# Fitting a nanobody to a bacterial transcriptional regulator

The nanobody covers a mostly helical surface on a transcriptional regulator from Alphaproteobacteria, where a cluster of leucines lies beside a more polar loop. All structures and binding changes described here are computational predictions, not laboratory observations.

The target, possibly one domain of the full protein: MTGSDLDETIHQPLRLKIMAALAALPRGEKVPFVRLKAITKATDGNLSHQIKVLQEAGYVAVEKDFHRNRPRTRVSLTPAGRRAFRSYLDSLHALLGGEGIRSAADEP

The starting nanobody: QVQLQESGGGLVQAGGSLRLSCAVSGIDFDFAFYYWYRQAPGKQRELVAIILDEVITSYADSAKGRFTISRDNTKNTVYLQMDNLKPEDTAVYYCNAERHKVYYWGQGTQVTVSS

Predicted starting complex, target first:
Amino acid sequence: MTGSDLDETIHQPLRLKIMAALAALPRGEKVPFVRLKAITKATDGNLSHQIKVLQEAGYVAVEKDFHRNRPRTRVSLTPAGRRAFRSYLDSLHALLGGEGIRSAADEP
Amino acid sequence: QVQLQESGGGLVQAGGSLRLSCAVSGIDFDFAFYYWYRQAPGKQRELVAIILDEVITSYADSAKGRFTISRDNTKNTVYLQMDNLKPEDTAVYYCNAERHKVYYWGQGTQVTVSS
């Protein structure tokens, strides 16, 4: 497997699950942290950490507010994140369909 | 100890079908990526199919429309359904797992397609 052709920020199991869950929703749709936790089956700490990594890359936006006097965190896919995920999937498919297109470092 | 154990290979006539299984243990099955590779005699090993989660899959051109990769998270097993087999599909098929940029390989299962 030549994972060097794939966006490493996305090519991590939990981060991929987050990106896929958000990309399945309409542009701008916000998903509560608790729902992402249920979808991904991740621990609070790991989920929070991976969301922060995606936020720092500019792929997700994080909104913090209060709901019924409790802190609430909601996450959405940014336009850059949506483009990056689309590009990631294109690269994934190209890896199998056109892997003869490679850098000089990959030549046999 | 991470272990990948392939099964389901064998001898089959052209046009036939086989289902390969890859039983996975020793890693968190839900949080890894899975691949099928194959290697024909005298050839380089080639990537055949990718499954990143239950719905994100990709296939080599030689496999599209004939092979289906899937996973069962309750059985910690990855599958490769191979239909309409051709003599060109004759190879040793390897299951591969990726977790944290570490790659784990099975021992392979032989698939032989006679004309």

Residues are numbered sequentially, not by an antibody scheme. Initially, Phe31 and Phe33 in the binder's first binding loop, CDR1, lie against target Pro13. Framework Leu47 and CDR2 residues Ile50, Leu52 and Ile56 together cover target Leu16, Leu92 and Leu96. Binder Ser58 and Glu98 hydrogen-bond to target His93 and His11, respectively.

Every mutation is in the binder. Each variant is built from, and compared with, the baseline, the best design so far. Its mutations are kept only if it ranks higher.

## Variant 1: Leu31 and Gly58

What is the predicted effect on binding of leucine in place of Phe31 and glycine in place of Ser58?

Result: Negative. Phe31 rests against target Pro13, Leu14 and Lys17, whereas the smaller leucine only grazes Pro13. Glycine, having no side chain, gives up serine's hydrogen bond to target His93 and its contact with Leu92. Either loss could explain the decline.

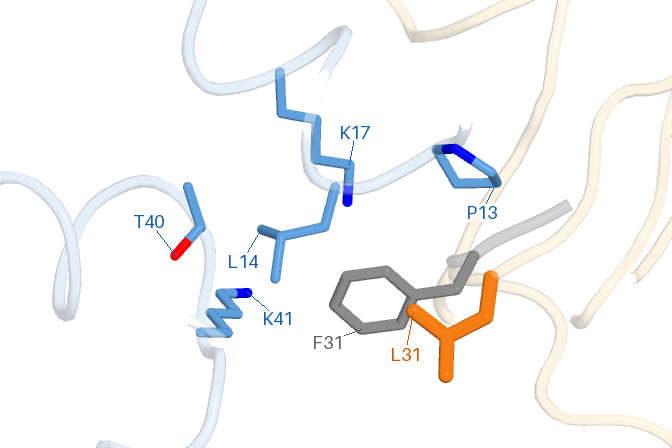
Leucine in place of Phe31 near target Pro13, Leu14 and Lys17, with the old side chain gray, the new one orange and target residues blue. Each close-up shows one of several predicted models, with close polar atoms joined by dashes; only those that persist from model to model count as bonds in the text.

## Variant 2: Tyr31, Val35 and Phe98

Do tyrosine in place of Phe31, valine in place of Tyr35 and phenylalanine in place of Glu98 improve or spoil predicted binding?

Result: They spoil it badly. The binder cannot be placed reliably, so its new contacts are unknown. Phenylalanine's ring cannot reproduce Glu98's hydrogen bond to target His11, a plausible cause, though valine also shortens a side chain that brushes the same histidine.

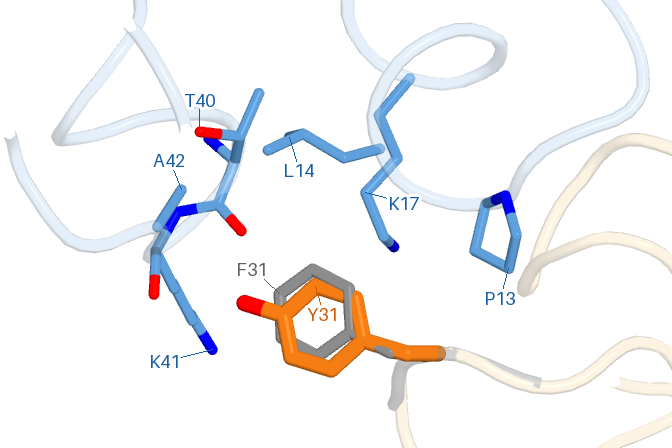
Tyrosine in place of Phe31, with target Pro13, Leu14 and Lys17.

## Variant 3: Val56 and His103

With valine in place of Ile56 and histidine in place of Tyr103, is the binder expected to hold on more firmly?

Result: Yes, more firmly, and this becomes the baseline. Valine, one carbon smaller, still meets target Leu16. His103 in CDR3 brushes target Met1, where tyrosine has no lasting contact.

Elsewhere, binder Asp53 gains contact with target Leu16, binder Ala60 reaches target Leu96, and binder Glu54 forms a salt bridge with target Lys17, which binder Phe31 no longer touches. A smaller side chain may let CDR2 settle closer, but neither mutation is tested alone.

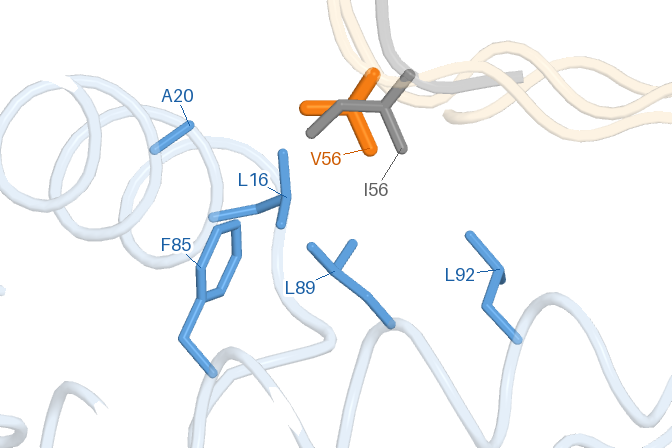
Valine in place of Ile56, with target Leu16, Ala20 and Phe85.

## Variant 4: Thr53, Arg56 and Asp58

What is the computed effect of threonine in place of Asp53, arginine in place of Val56 and aspartate in place of Ser58?

Result: Strongly negative, with no dependable model of the complex. In the baseline, Asp53 and Val56 touch target Leu16, and Ser58 bonds to target His93. A long, charged arginine probably suits valine's hydrophobic spot poorly, and aspartate may disturb the hydrogen bond.

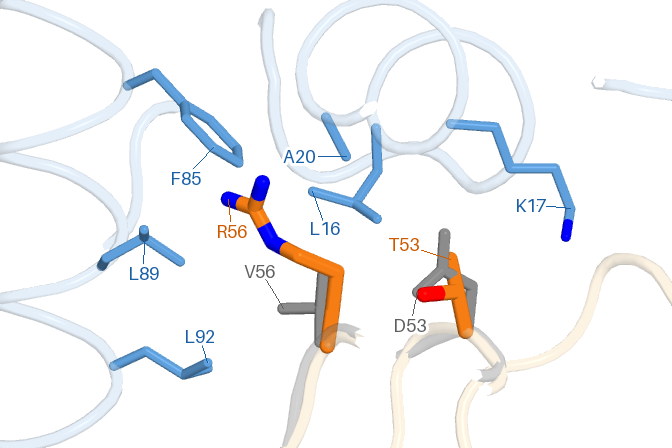
Arginine in place of Val56 and threonine in place of Asp53, with target Leu16 and Lys17.

## Variant 5: Met33 and His101

Do methionine in place of Phe33 and histidine in place of Lys101 help or harm modelled binding?

Result: They harm it greatly, leaving the binder's position uncertain. Phe33 spans target His11, Gln12, Pro13 and Leu16, and flexible methionine may be a poor substitute for its flat ring. Histidine, shorter than lysine and mostly uncharged, is unlikely to preserve the salt bridge to target Glu8.

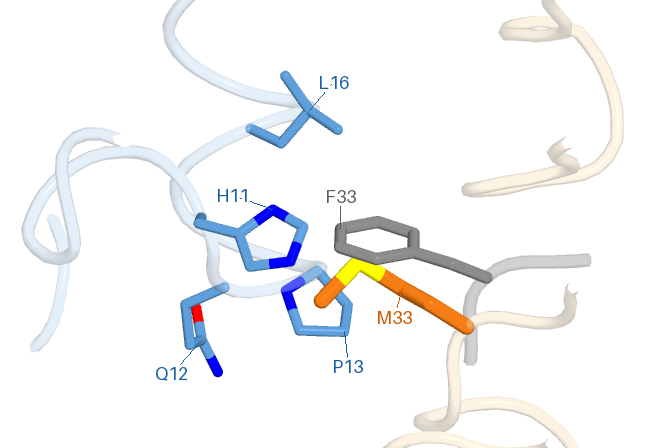
Methionine in place of Phe33, with target His11, Gln12, Pro13 and Leu16.

## Variant 6: Lys35 and Asn58

Would lysine in place of Tyr35 and asparagine in place of Ser58 give a firmer predicted hold?

Result: No, a far weaker one, and no convincing arrangement emerges. Tyr35 only skims target His11, but lysine could bring an unpaired charge to the interface. Asparagine can form hydrogen bonds, yet may be too long to copy serine's bond to target His93.

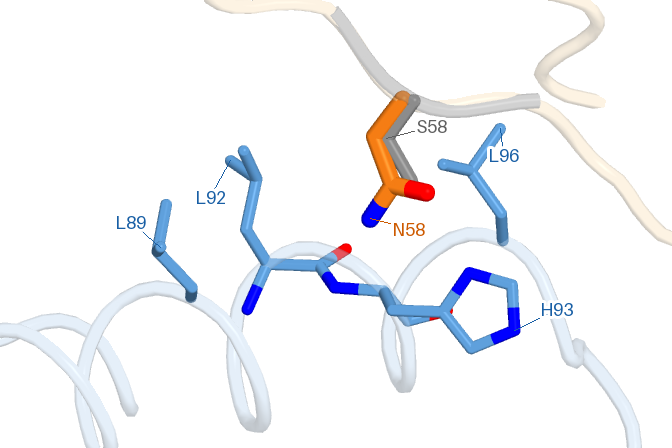
Asparagine in place of Ser58, with target Leu92, His93 and Leu96.

## Variant 7: Leu31 and Pro33

What effect are leucine in place of Phe31 and proline in place of Phe33 expected to have?

Result: A strongly negative one. Both aromatic rings that meet target Pro13 are removed, and the complex cannot be modelled with confidence. Proline offers much less surface than phenylalanine and restricts the backbone, so it may also reshape CDR1.

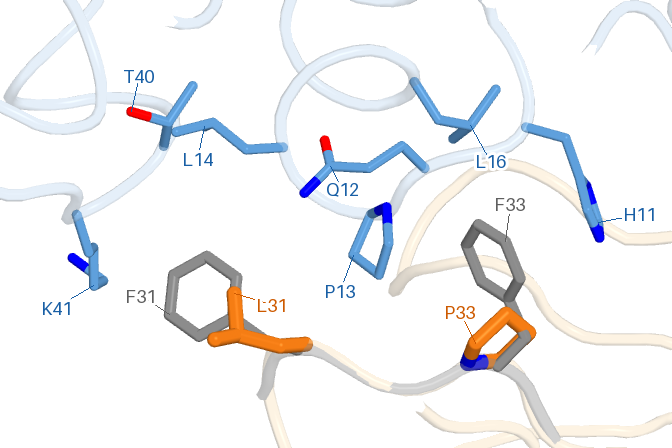
Leucine in place of Phe31 and proline in place of Phe33, with target Pro13, Leu14 and Leu16.

## Variant 8: Glu50, Ser53 and Tyr103

Do glutamate in place of Ile50, serine in place of Asp53 and tyrosine in place of His103 improve or spoil computed binding?

Result: They spoil it severely, with no trustworthy placement. Ile50 sits against target Leu92 and Leu96, where burying a carboxylate would be costly. That seems the likeliest cause, although serine may weaken contact with target Leu16, and tyrosine reverses a mutation from variant 3.

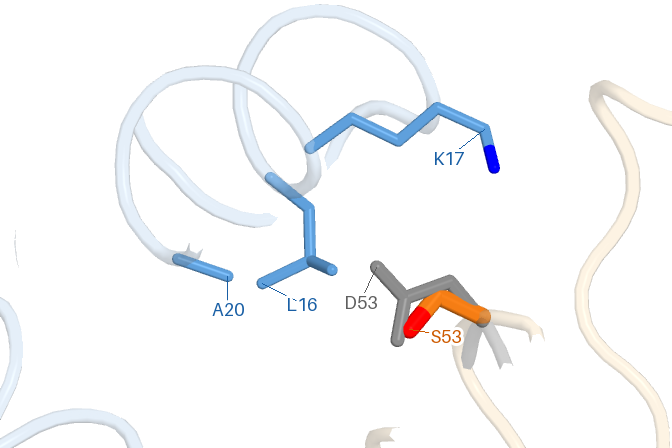
Serine in place of Asp53, with target Leu16, Lys17 and Ala20.

## Variant 9: Ile33, Pro52 and Phe59

With isoleucine in place of Phe33, proline in place of Leu52 and phenylalanine in place of Tyr59, is the modelled grip tighter?

Result: No, much looser, and the new contacts are unresolved. Leu52 nestles against target Leu16, Tyr88 and Leu92, so proline may both leave a gap and distort CDR2. Losing the Phe33 ring probably adds to the damage. Tyr59 has only glancing contact with target His93 and Leu96.

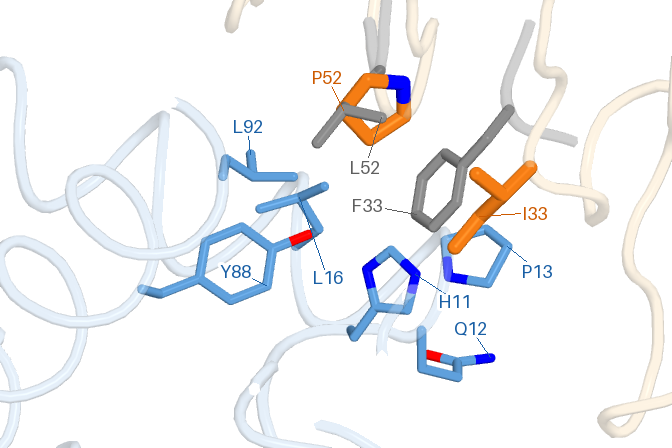
Isoleucine in place of Phe33 and proline in place of Leu52, with target Pro13, Leu16 and Tyr88.

## Variant 10: Leu50 and Gln98

What is the predicted effect of leucine in place of Ile50 and glutamine in place of Glu98?

Result: Strongly negative. Both mutations are conservative, yet the binder finds no clear position. Leucine branches differently from isoleucine and may fit target Leu92 and Leu96 less well, while glutamine removes the charge from the partner of target His11. Shape, charge or both could matter.

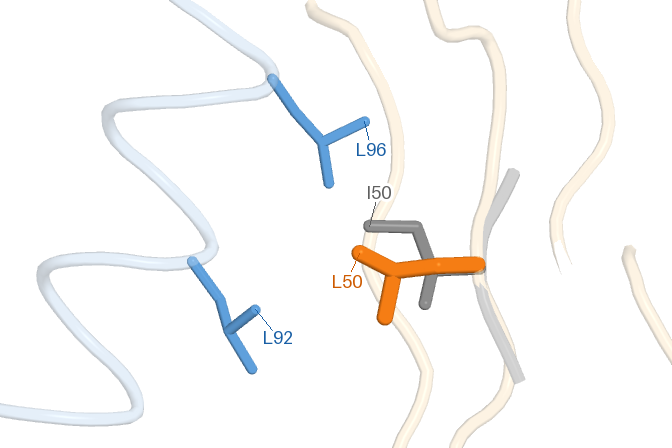
Leucine in place of Ile50, with target Leu92 and Leu96.

## Variant 11: Arg53 and Gly59

Do arginine in place of Asp53 and glycine in place of Tyr59 strengthen or weaken predicted binding?

Result: They weaken it sharply, and the modelled complex is unreliable. Asp53 touches target Leu16, next to Lys17, whose positive charge could repel arginine. Tyr59 hardly meets the target, but glycine may loosen the strand carrying binder Ser58.

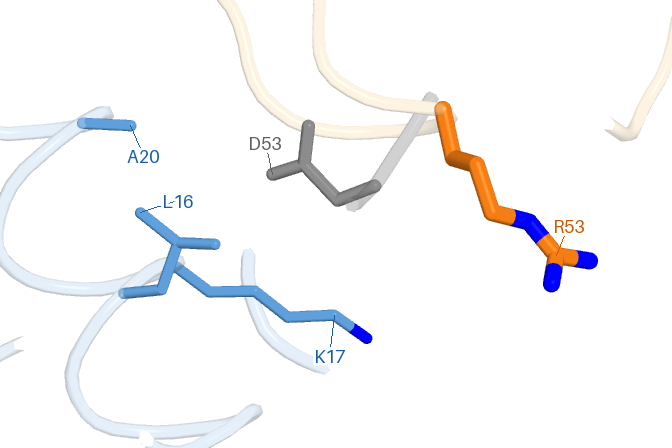
Arginine in place of Asp53, with target Leu16, Lys17 and Ala20.

## Variant 12: Asn30, Asp35 and Ala98

Would asparagine in place of Asp30, aspartate in place of Tyr35 and alanine in place of Glu98 tighten the computed hold?

Result: No, it is far weaker, with no credible binding geometry. Alanine cannot supply Glu98's hydrogen bond to target His11, and aspartate replaces a nearby ring with a charge. Asparagine also neutralizes a residue that lightly touches target Lys17. All three could contribute.

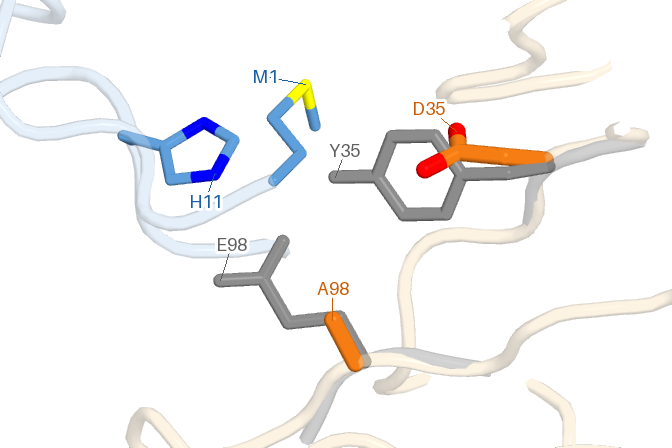
Aspartate in place of Tyr35 and alanine in place of Glu98, with target Met1 and His11.

## Variant 13: Gly53 and Pro56

What is the modelled effect of glycine in place of Asp53 and proline in place of Val56?

Result: Strongly negative. Both positions lose hold of target Leu16 and the binder shifts, perhaps because glycine and proline alter the CDR2 backbone. Binder Tyr35 gains a hydrogen bond to target His11, and binder Glu54 and Val55 settle against target Lys17 and Phe85. These gains apparently fall short, as binder Ser58 and Ala60 lose their links to target His93 and Leu96.

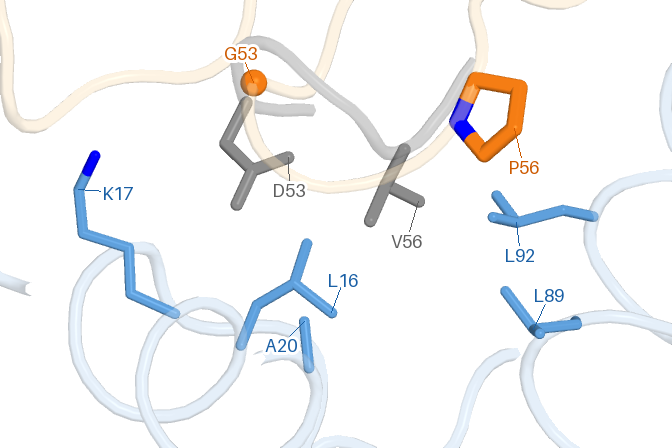
Proline in place of Val56 and glycine in place of Asp53, with target Leu16 and Lys17.

## Variant 14: Val53 and Leu59

Are valine in place of Asp53 and leucine in place of Tyr59 expected to improve or spoil binding?

Result: They are expected to spoil it. Valine keeps contact with target Leu16 and adds Lys17, and binder Leu52 reaches target His11. However, binder Glu54 loses its salt bridge, and Leu59 grazes only target Leu96, no longer His93. The contacts alone do not explain why the balance is unfavorable.

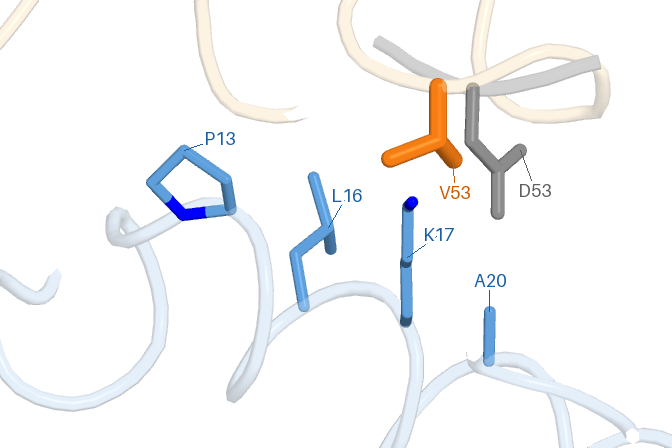
Valine in place of Asp53, with target Pro13, Leu16 and Lys17.

## Variant 15: Ser35 and Phe53

With serine in place of Tyr35 and phenylalanine in place of Asp53, is the binder predicted to hold more firmly?

Result: No, far less firmly, and its placement is doubtful. Phenylalanine may be too bulky for aspartate's spot beside target Leu16. Alternatively, Tyr35 may support neighboring binder residues in a way that its faint contact with target His11 does not reveal.

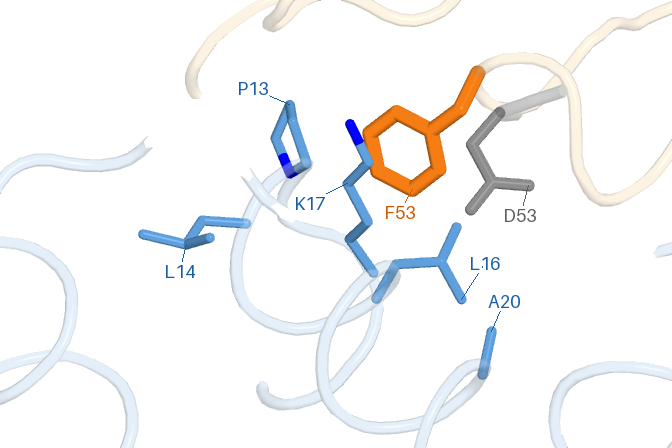
Phenylalanine in place of Asp53, with target Pro13, Leu16 and Lys17.

## Variant 16: Thr50 and Leu54

What is the computed effect of threonine in place of Ile50 and leucine in place of Glu54?

Result: Strongly negative, without a well-defined complex. Threonine brings a hydroxyl to a position facing target Leu92 and Leu96, probably a poor match for their hydrocarbon side chains. Uncharged leucine cannot keep Glu54's salt bridge to target Lys17.

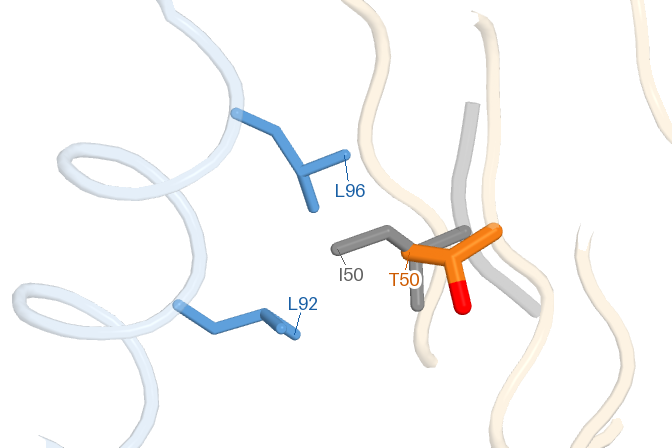
Threonine in place of Ile50, with target Leu92 and Leu96.

## Variant 17: His58 and Phe59

Do histidine in place of Ser58 and phenylalanine in place of Tyr59 help or harm predicted binding?

Result: They harm it greatly. Histidine lies against target Leu89, Leu92 and Leu96 but lacks serine's hydrogen bond to His93, and binder Asp53 loses contact with target Leu16. Phe59 keeps tyrosine's light contacts, so position 58 is the likelier cause. Extra packing apparently need not repay a lost hydrogen bond.

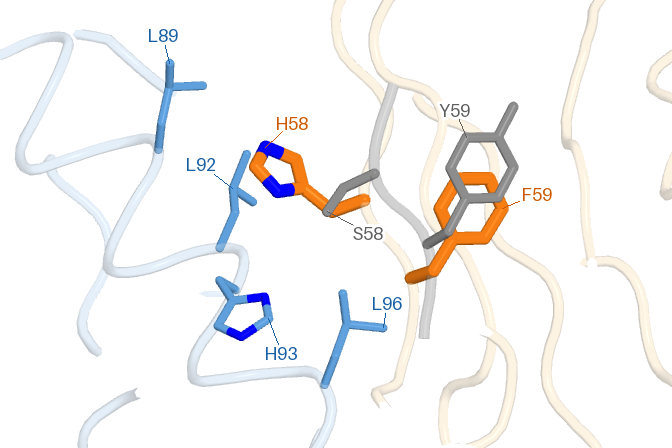
Histidine in place of Ser58 and phenylalanine in place of Tyr59, with target Leu92, His93 and Leu96.

## Variant 18: Asp31, Ile53 and Thr55

Would aspartate in place of Phe31, isoleucine in place of Asp53 and threonine in place of Val55 give a firmer modelled hold?

Result: Yes, a firmer one, and this becomes the baseline. Isoleucine covers target Lys17 as well as Leu16, Thr55 newly brushes target Ala20, and binder Leu52 reaches target His11. Asp31 gives up the ring's packing against target Pro13 and Leu14, merely skimming Gln12 and Pro13, and binder Glu54 loses its salt bridge.

Isoleucine may bury more hydrophobic surface, but valine makes the same contacts in variant 14, which ranks lower, so no single mutation can take the credit.

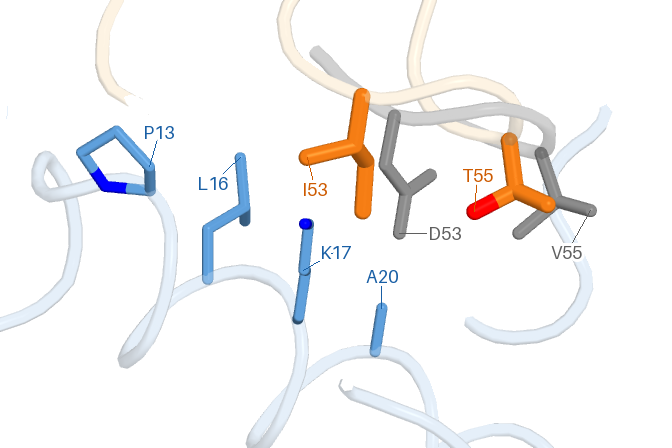
Isoleucine in place of Asp53 and threonine in place of Val55, with target Leu16, Lys17 and Ala20.

## The final design

Variant 18 is the best overall: QVQLQESGGGLVQAGGSLRLSCAVSGIDFDDAFYYWYRQAPGKQRELVAIILIETVTSYADSAKGRFTISRDNTKNTVYLQMDNLKPEDTAVYYCNAERHKVHYWGQGTQVTVSS

It carries Val56 and His103 from variant 3, plus Asp31, Ile53 and Thr55. Its interface is modelled with confidence, and its predicted binding is far better than that of the starting nanobody.

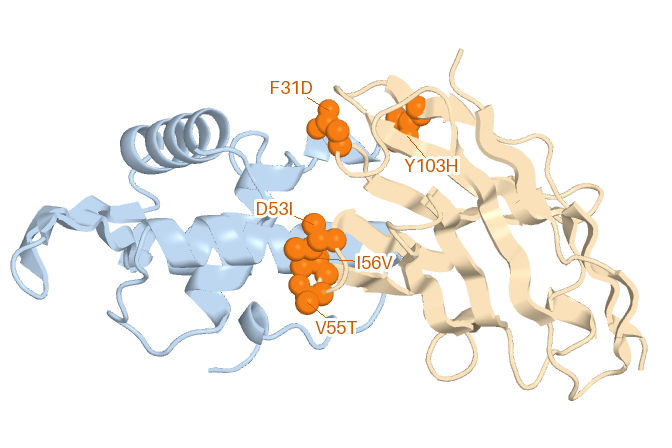
The whole final complex, with the target pale blue, the binder pale orange and side chains that differ from the start as orange spheres.

## What does this target want from a binder?

The predictions favor a closely fitted hydrophobic center. Aromatic Phe33 covers target His11, Gln12, Pro13 and Leu16, while aliphatic Leu47, Ile50 and Leu52 cover the target's leucines. Branched side chains, isoleucine at binder position 53 and valine at 56, appear in the favored combinations.

They also favor specific polar partners around that center: small Ser58 for target His93, acidic Glu98 for target His11 and basic Lys101 for target Glu8. The binder's Phe31 ring and Glu54 salt bridge are dispensable in the best design.

Because every variant combines mutations, the cautions are inferences. The predictions favor keeping Phe33, Tyr35, Ile50, Ser58 and Glu98, and avoiding charge at binder positions 50 and 56, very large side chains at 53, and new prolines or glycines along the binding surface.